The target was a DUF177 domain-containing protein from Bacillota.

Target sequence: MLTKKLMVCIIKLSASEVRIILVHISVDQLINKPGEQQEYTFTMSAGSLDLIEEGVEFAEPLSLWLTAIYNNGKVLLKGTLRTKVNLECSRCLQSFCYPFDGSFEEEIEVEDKAVLEVADLVREAFYTDFPLKPLCHIFCKGLCAACGANLNEQQCDCRSDHVDYRMLVLKKLLDQD

Starting minibinder sequence: SKKIKVMIIQLKIYARKLKIFIKIFEKLAKKANTKRSKKRLKKIIKKLEKELEEVEDVLEEFQ

Backbone model:
């Protein structure tokens, strides 16, 4: 299991040890080819990015595609990240699998750096694009304000003047619109 | 009714998510290397804090 260099990389291989993945790219390789786009792909677990502690349930590993271009002491990084997360719909409360897509673009000064670590950029992109009020689909009808029936599965005739104002207030705060 | 209790629980879960995300964004803003990134993260934090305040005010009404 353990070599000095592999200890940092292999910690992710032990279920009982700290799961830290260093998502990094070599600066020297970029500097040697100025102006040329370099491409990288990574597959990583949510635990290796410290995402599990945020109460997010992943249905698959996170995939990351990076491009990097070096010019005049700076590296332009562009990333696309994809995964699937298990969520509950904010309108109808049904569980569903959400296909997640996130992206980032950053320009980094690389003076005196041997590697670029991008884990924090991935974390930022993930949380920036994460849906805090997810919908199971864009046409979700949600819950009836009077009886609470899931209008995607049922019809009800509850559009009366007996709508509970407390339901309206709660529903407004849980709906995106 | 029982549906209102379920919705109050869901709103409490939403408030907890807001608190977690605010903390995450605060940590990321401290690490941010550019003024543009830091400004963007602080704007996100401000938006989330406003939403959290509104949610907590409503939850207080419902006990």
């Amino acid at each position: 299991m353990l070599t000095k260099k592999l200890m940092v990389c292999i910690i992710k291989l032990s279920a009982s040890e700290v799961r830290i993945i260093l998502v990094h790219i070599s600066v020297d390789q970029l500097i040697n080819k100025p102006g040329e786009q370099q491409e990288y792909t990574f597959t990583m677990s949510a635990g290796s990015l410290d995402l599990i502690e945020e109460g997010v349930e992943f249905a698959e590993p996170l995939s990351l595609w990076l491009t990097a271009i070096y010019n005049n002491g700076k590296v332009l990084l562009k990333g696309t990240l994809r995964t699937k997360v298990n969520l509950e719909c904010s309108r109808c409360l049904q569980s569903f699998c959400y296909p997640f897509d996130g992206s980032f673009e950053e320009e980094i000064e690389v003076e005196d750096k041997a590697v670029l670590e991008v884990a924090d950029l991935v974390r930022e992109a993930f949380y920036t694009d994460f849906p805090l009020k997810p919908l199971c689909h864009i046409f979700c009808k949600g819950l009836c304000a009077a009886c609470g029936a899931n209008l995607n599965e049922q019809q009800c005739d509850c559009r009366s003047d007996h709508v509970d104002y407390r339901m309206l207030v709660l529903k407004k705060l849980l709906d995106q619109d | 009714s029982k549906k209102i209790k379920v919705m109050i629980i869901q709103l409490k879960i939403y408030a907890r998510k807001l608190k977690i995300f605010i903390k995450i964004f605060e940590k990321l803003a401290k690490k941010a290397n550019t003024k543009r990134s830091k400004k963007r993260l602080k704007k996100i934090i401000k938006k989330l804090e406003k939403e959290l305040e509104e949610v907590e005010d409503v939850l207080e009404e419902f006990q």

All structures and changes in binding described here were predicted by computation, and none was confirmed by measurement.

## Trial 1: Position 21

The binder's Phe21, in its first helix, lay against the target's Tyr127, Phe130 and Leu132. Once Phe21 was changed to Asn, the binder was predicted to grip more loosely than the starting design, which was kept. Asn21 only grazed Tyr127 and Leu132, suggesting that a small amide covered this hydrophobic patch poorly.

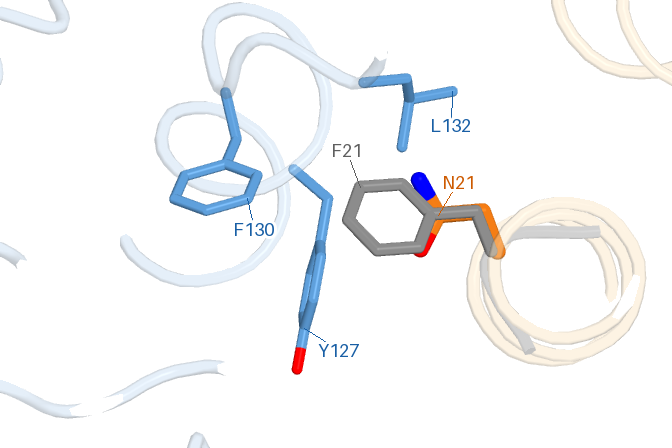
Phe21 to Asn, with the old side chain gray, the new one orange, and the target's Tyr127, Phe130 and Leu132 blue. Throughout, dashed lines are the polar contacts of just the one model drawn; the text follows the consensus of the predictions, so the two can differ.

## Trial 2: Position 38

Lys38 to Arg altered a residue in the binder's second helix that had no lasting target contact. The modeled complex suggested essentially unchanged binding, and Lys38 stayed. Arginine also made no steady contact, as might be expected of a conservative substitution away from the interface.

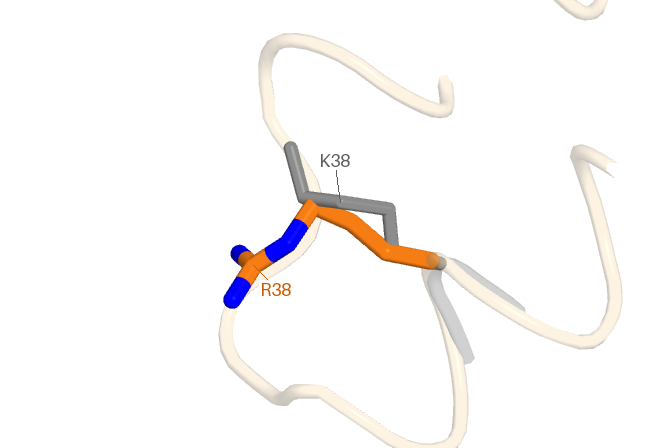
Lys38 to Arg, with no target residue near enough to draw.

## Trial 3: Positions 4, 11 and 37

Consider Ile4 to Leu, Leu11 to Gln and Ser37 to Gly together. Ile4 had touched the target's Arg166 and Met167, Leu11 its Leu173 and Leu174, and Ser37, faintly, its Glu106 and Glu124. Predicted binding hardly moved, and the set was dropped. Leu4 added the target's Leu170, Gln11 lost Leu174, and Gly37 only brushed Glu106, so small gains and losses may have canceled.

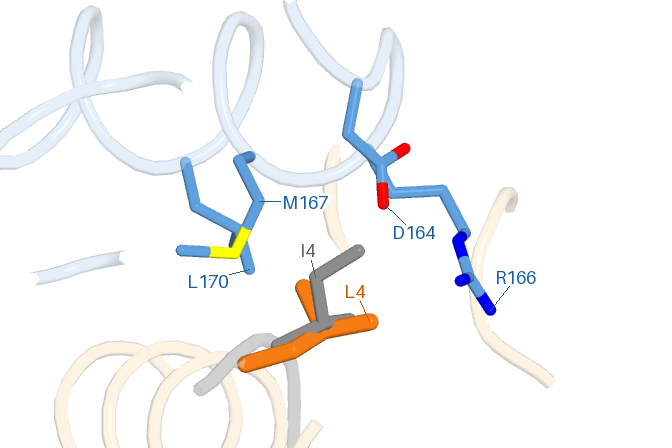
Ile4 to Leu beside the target's Arg166, Met167 and Leu170.

## Trial 4: Position 14

The binder was changed by Tyr14 to Asp, replacing a first-helix ring that rested on the target's Leu132 and Lys133. A large impairment of predicted binding followed, and Tyr14 was retained. Asp14 lost both partners and scarcely reached the target's Leu174. A short, charged side chain probably could not replace the ring's broad nonpolar surface.

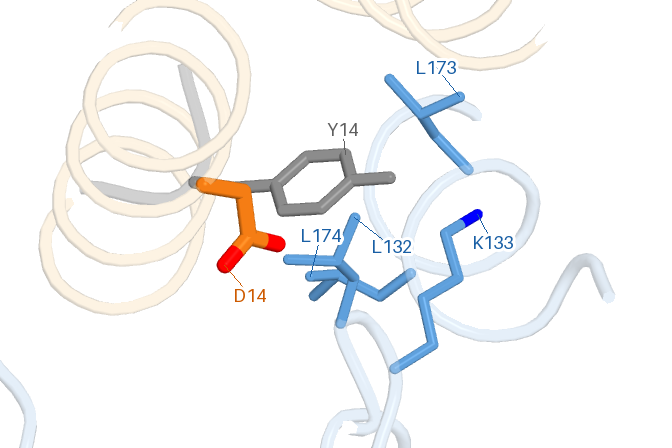
Tyr14 to Asp near the target's Leu132, Lys133 and Leu174.

## Trial 5: Position 24

Ile24 to Leu reshaped a first-helix side chain that contacted the target's Tyr127. The sequence containing it was predicted to bind more loosely and was discarded. Leu24 kept Tyr127 and added the target's Glu54, so the contacts did not explain the decline.

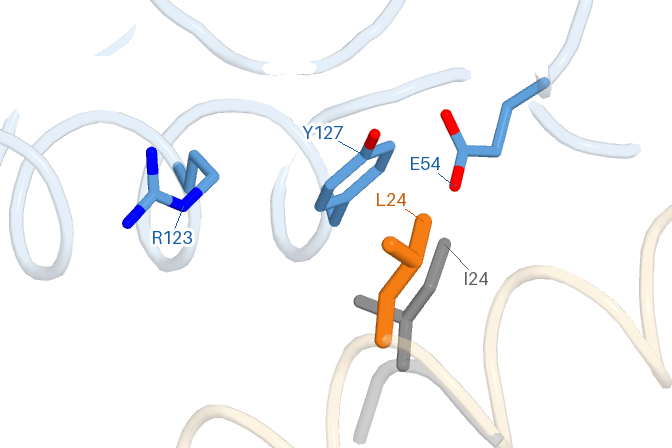
Ile24 to Leu near the target's Glu54, Arg123 and Tyr127.

## Trial 6: Position 8

The binder's Ile8 leaned on the target's Leu170. With Ile8 changed to Glu, the predicted grip was about as tight as before, and the substitution was not adopted. Glu8 had no steady partner, but the binder's Leu11 picked up Leu170, perhaps making the original contact dispensable.

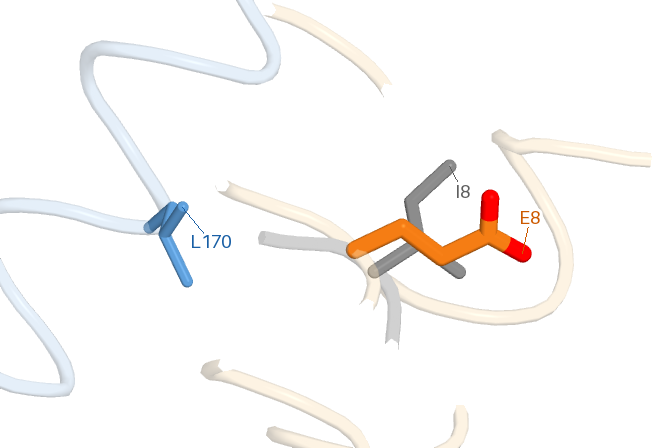
Ile8 to Glu beside the target's Leu170.

## Trial 7: Positions 31, 51 and 62

This trial combined Lys31 to Glu, Glu51 to Ser and Phe62 to Tyr. Lys31 and Glu51 had formed salt bridges with the target's Asp120 and Lys133, respectively, while Phe62 met its Arg166 and Leu170. The model suggested looser binding, so the starting design stood.

Both salt bridges vanished, and Tyr62 gave up Leu170 while hydrogen bonding to the Arg166 backbone. Lost charge pairing may have contributed, but no substitution was tested alone.

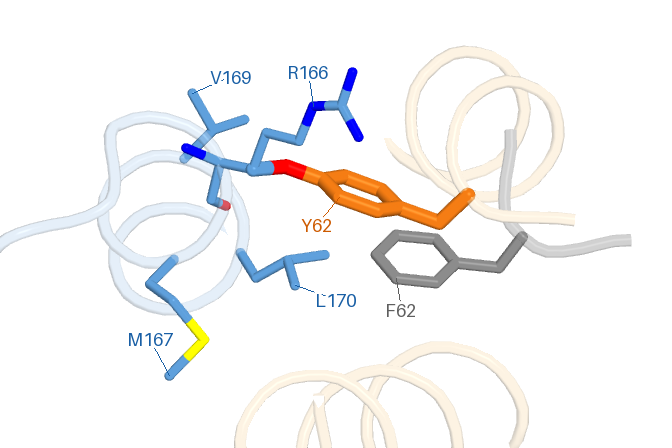
Phe62 to Tyr near the target's Arg166 and Leu170.

## Trial 8: Position 3

Take Lys3 to Ala, near the start of the first helix, where lysine touched the target's Gly148 and Met167. It helped predicted binding, and this variant became the best design so far. Ala3 kept only Met167. No new contact explained the gain, though alanine favors helices and may have fitted more easily than a long, charged side chain.

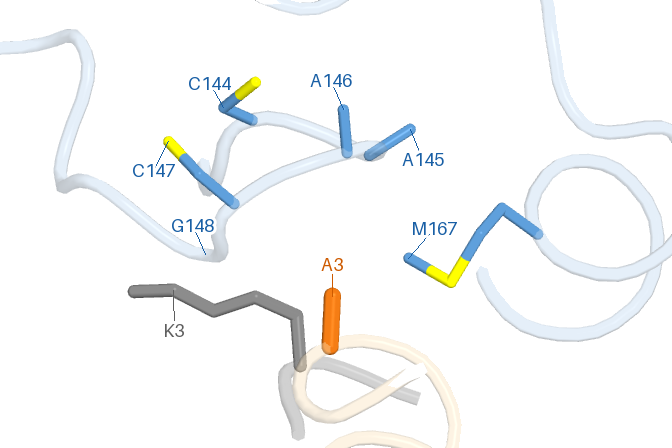
Lys3 to Ala near the target's Cys144 to Gly148 loop and Met167.

## Trial 9: Position 21

The binder was changed by Phe21 to Leu, at the ring spanning the target's Tyr127, Phe130 and Leu132. Predicted binding fell far below that of the best design so far, and Phe21 stayed. Leu21 held Tyr127 and Leu132 but missed Phe130. Hydrophobicity alone was apparently insufficient, and a flat ring may have matched the patch better than a branched chain.

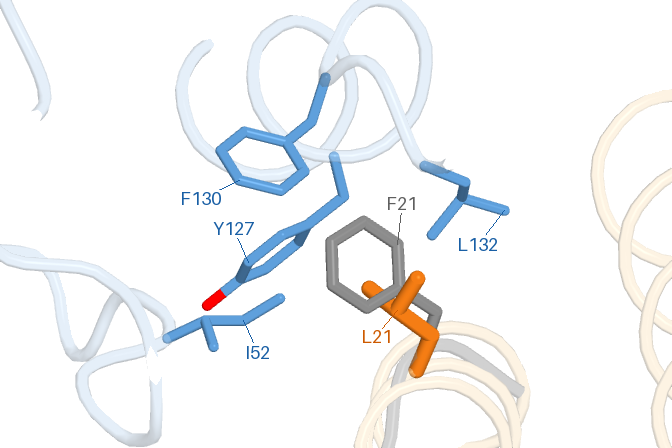
Phe21 to Leu against the target's Tyr127, Phe130 and Leu132.

## Trial 10: Positions 33, 37 and 51

Asn33 to Phe, Ser37 to Asn and Glu51 to Phe were made together. Asn33, in the binder's loop, had skimmed the target's Ile108 and Leu121, Ser37 had brushed its Glu106 and Glu124, and Glu51 had paired with its Lys133. This sequence was predicted to bind far more loosely and was rejected. It could not be placed reliably on the target, leaving the new contacts and the cause uncertain.

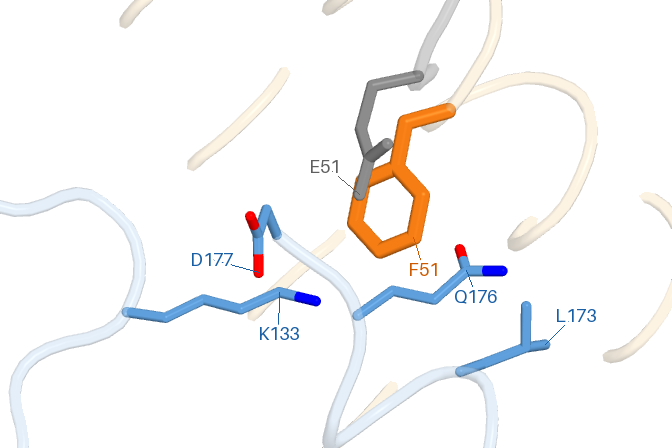
Glu51 to Phe near the target's Lys133 and Leu173.

## Trial 11: Positions 7, 25 and 54

The substitutions were Met7 to Ser, Phe25 to Val and Glu54 to Tyr. On the target, Met7 had contacted Met167, Leu170, Lys171 and Leu174, Phe25 had covered Tyr127 and Thr128, and the binder's Glu54 had grazed Leu173. Once these were made, the predicted grip was much looser, and none was kept.

Ser7 lost Lys171 and Leu174, and Val25 scarcely reached Tyr127, although Tyr54 settled against Leu173. Shrinking two large hydrophobic side chains plausibly caused the loss, but their shares could not be separated.

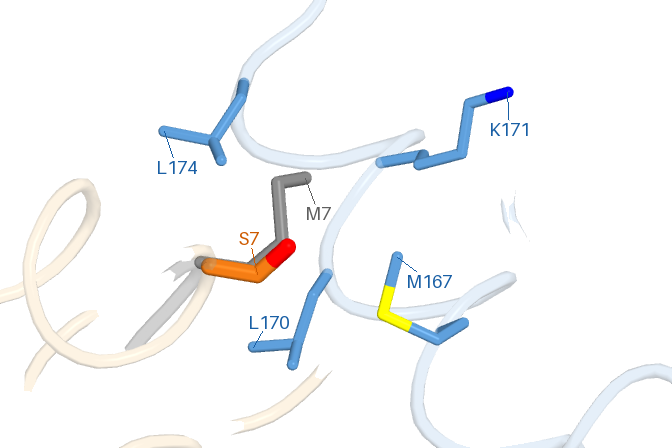
Met7 to Ser near the target's Met167, Leu170, Lys171 and Leu174.

## Trial 12: Position 10

Gln10 to Arg lengthened a binder side chain lying against the target's Leu93 and Leu174. The modeled complex suggested no real change in binding, so Gln10 remained. Arg10 touched the same leucines, probably because its aliphatic stem could do the same job.

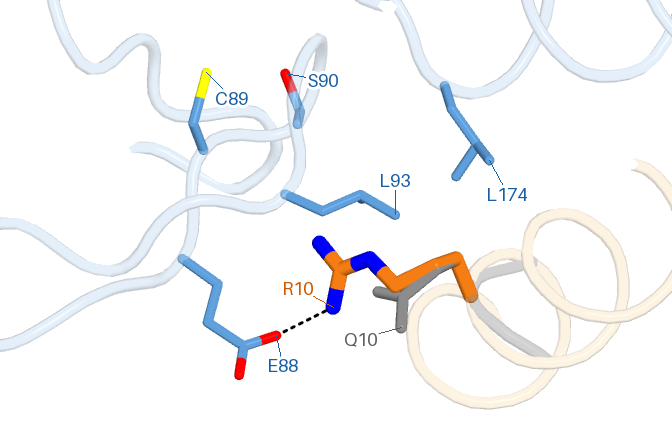
Gln10 to Arg beside the target's Leu93 and Leu174.

## Trial 13: Positions 21, 24 and 31

Consider Phe21 to Met, Ile24 to Ala and Lys31 to Arg. Phe21 had covered the target's Tyr127, Phe130 and Leu132, Ile24 had met its Glu53 and Tyr127, and Lys31 had paired with its Asp120. Predicted binding was about the same, and the set was not carried forward.

Met21 and Ala24 each retained only Tyr127, while Arg31 kept the salt bridge but approached the target's like-charged Arg123. New hydrogen bonds from the binder's Gln10 to the backbone of the target's Ser90 and Arg91 may have compensated. A ring at position 21 was thus not indispensable in this combination.

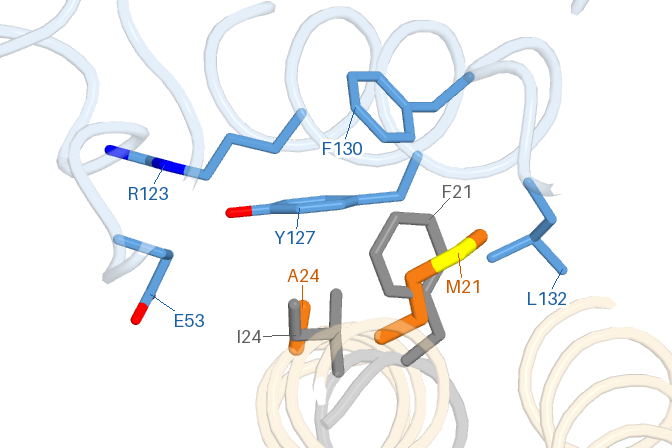
Phe21 to Met and Ile24 to Ala near the target's Tyr127, Phe130 and Leu132.

## Trial 14: Positions 37, 54 and 58

The second helix received Ser37 to Gln, Glu54 to Lys and Val58 to Ile. Ser37 had been marginally near the target's Glu106 and Glu124, and Glu54 near its Leu173, while Val58 rested on its Val169 and Leu173. What followed was impaired predicted binding, and the set was dropped.

Gln37 hydrogen bonded to Glu124, Lys54 met Leu173, and Ile58 kept valine's partners. The binder's Ile8 lost the target's Leu170, but that had been tolerated before, so the contacts offered no clear explanation.

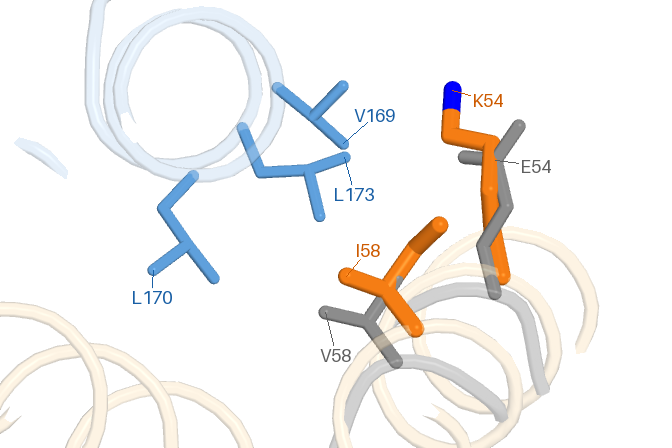
Val58 to Ile and Glu54 to Lys near the target's Val169, Leu170 and Leu173.

## Trial 15: Positions 7, 13, 17 and 37

This trial joined Met7 to Phe, Ile13 to Thr, Lys17 to Arg and Ser37 to Arg. Met7 had sat among the target's Met167, Leu170, Lys171 and Leu174, and Ile13 had no steady partner. Lys17 had skimmed the target's Leu132, and Ser37 its Glu106 and Glu124. The resulting sequence was predicted to bind more tightly and became the best design so far.

Phe7 added the target's Leu143, Arg17 lay along Phe130 and Leu132, and Arg37 formed a salt bridge with Glu124. Thr13 remained out of contact. Fuller hydrophobic coverage and complementary charge probably helped, though no single substitution could be credited.

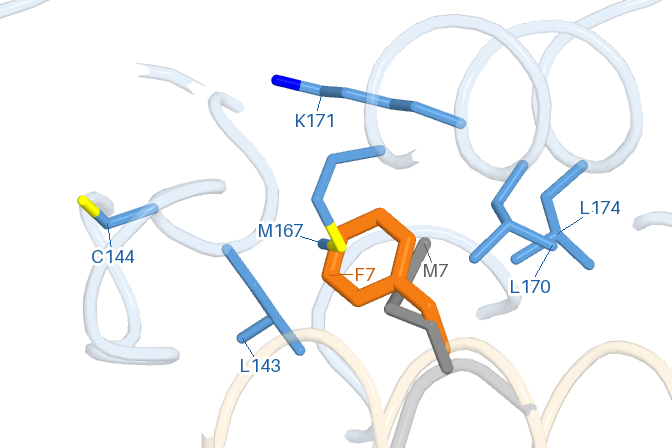
Met7 to Phe among the target's Leu143, Met167, Leu170, Lys171 and Leu174.

## Trial 16: Positions 6, 21 and 24

The first helix received Val6 to Leu, Phe21 to His and Ile24 to Ala. Val6 had only just reached the target's Leu93 and Leu143, Phe21 had spanned its Tyr127, Phe130 and Leu132, and Ile24 had touched Tyr127. With these made, the binder was predicted to grip more tightly than the best design so far, and all were kept.

Leu6 nestled against Leu93, Leu143 and Gly148, His21 preserved phenylalanine's partners, and Ala24 still met Tyr127. Longer reach at position 6 and a retained flat ring at 21 may have worked together, but neither was isolated.

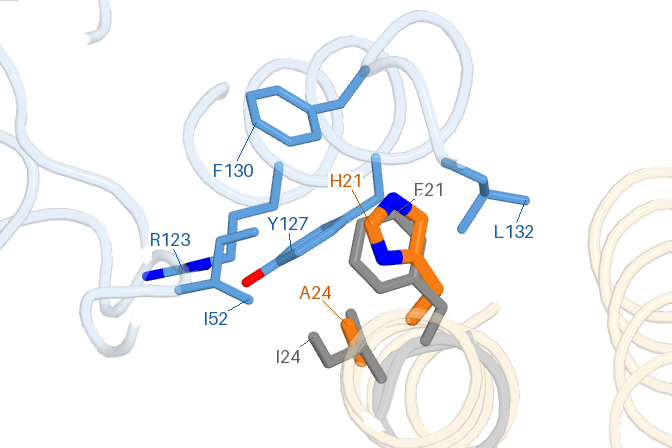
Phe21 to His and Ile24 to Ala near the target's Tyr127, Phe130 and Leu132.

## The resulting design

The best design overall carried the substitutions from trials 8, 15 and 16. It had a confidently modeled interface and was predicted to bind far better than the starting design.

Final sequence: SKAIKLFIIQLKTYARRLKIHIKAFEKLAKKANTKRRKKRLKKIIKKLEKELEEVEDVLEEFQ

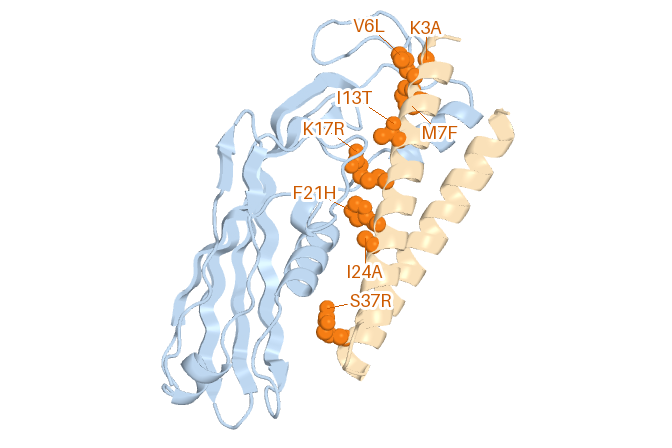
The final complex, with the target pale blue, the binder pale orange and the side chains that differ from the start as orange spheres.

The predictions favored a first helix that covered two largely hydrophobic regions of the target. Around the target's Leu93, Leu143 and Met167 to Leu174, they favored a small residue at binder position 3 and substantial nonpolar ones at 6 and 7, supported by Leu11, Val58 and Phe62. Along the target's Tyr127 to Lys133, they favored flat rings at binder positions 14, 21 and 25, with Arg17 alongside and alanine sufficient at 24. The target's acidic Glu106, Asp120 and Glu124 suited positive side chains at binder positions 31, 37 and 40. Several of these preferences rested on combined substitutions or modeled contacts alone.

The predictions disfavored Asp at binder position 14, Asn or Leu at 21, Leu at 24, and shrinking positions 7 and 25 together. Positions 8, 10 and 38 tolerated the single substitutions tried.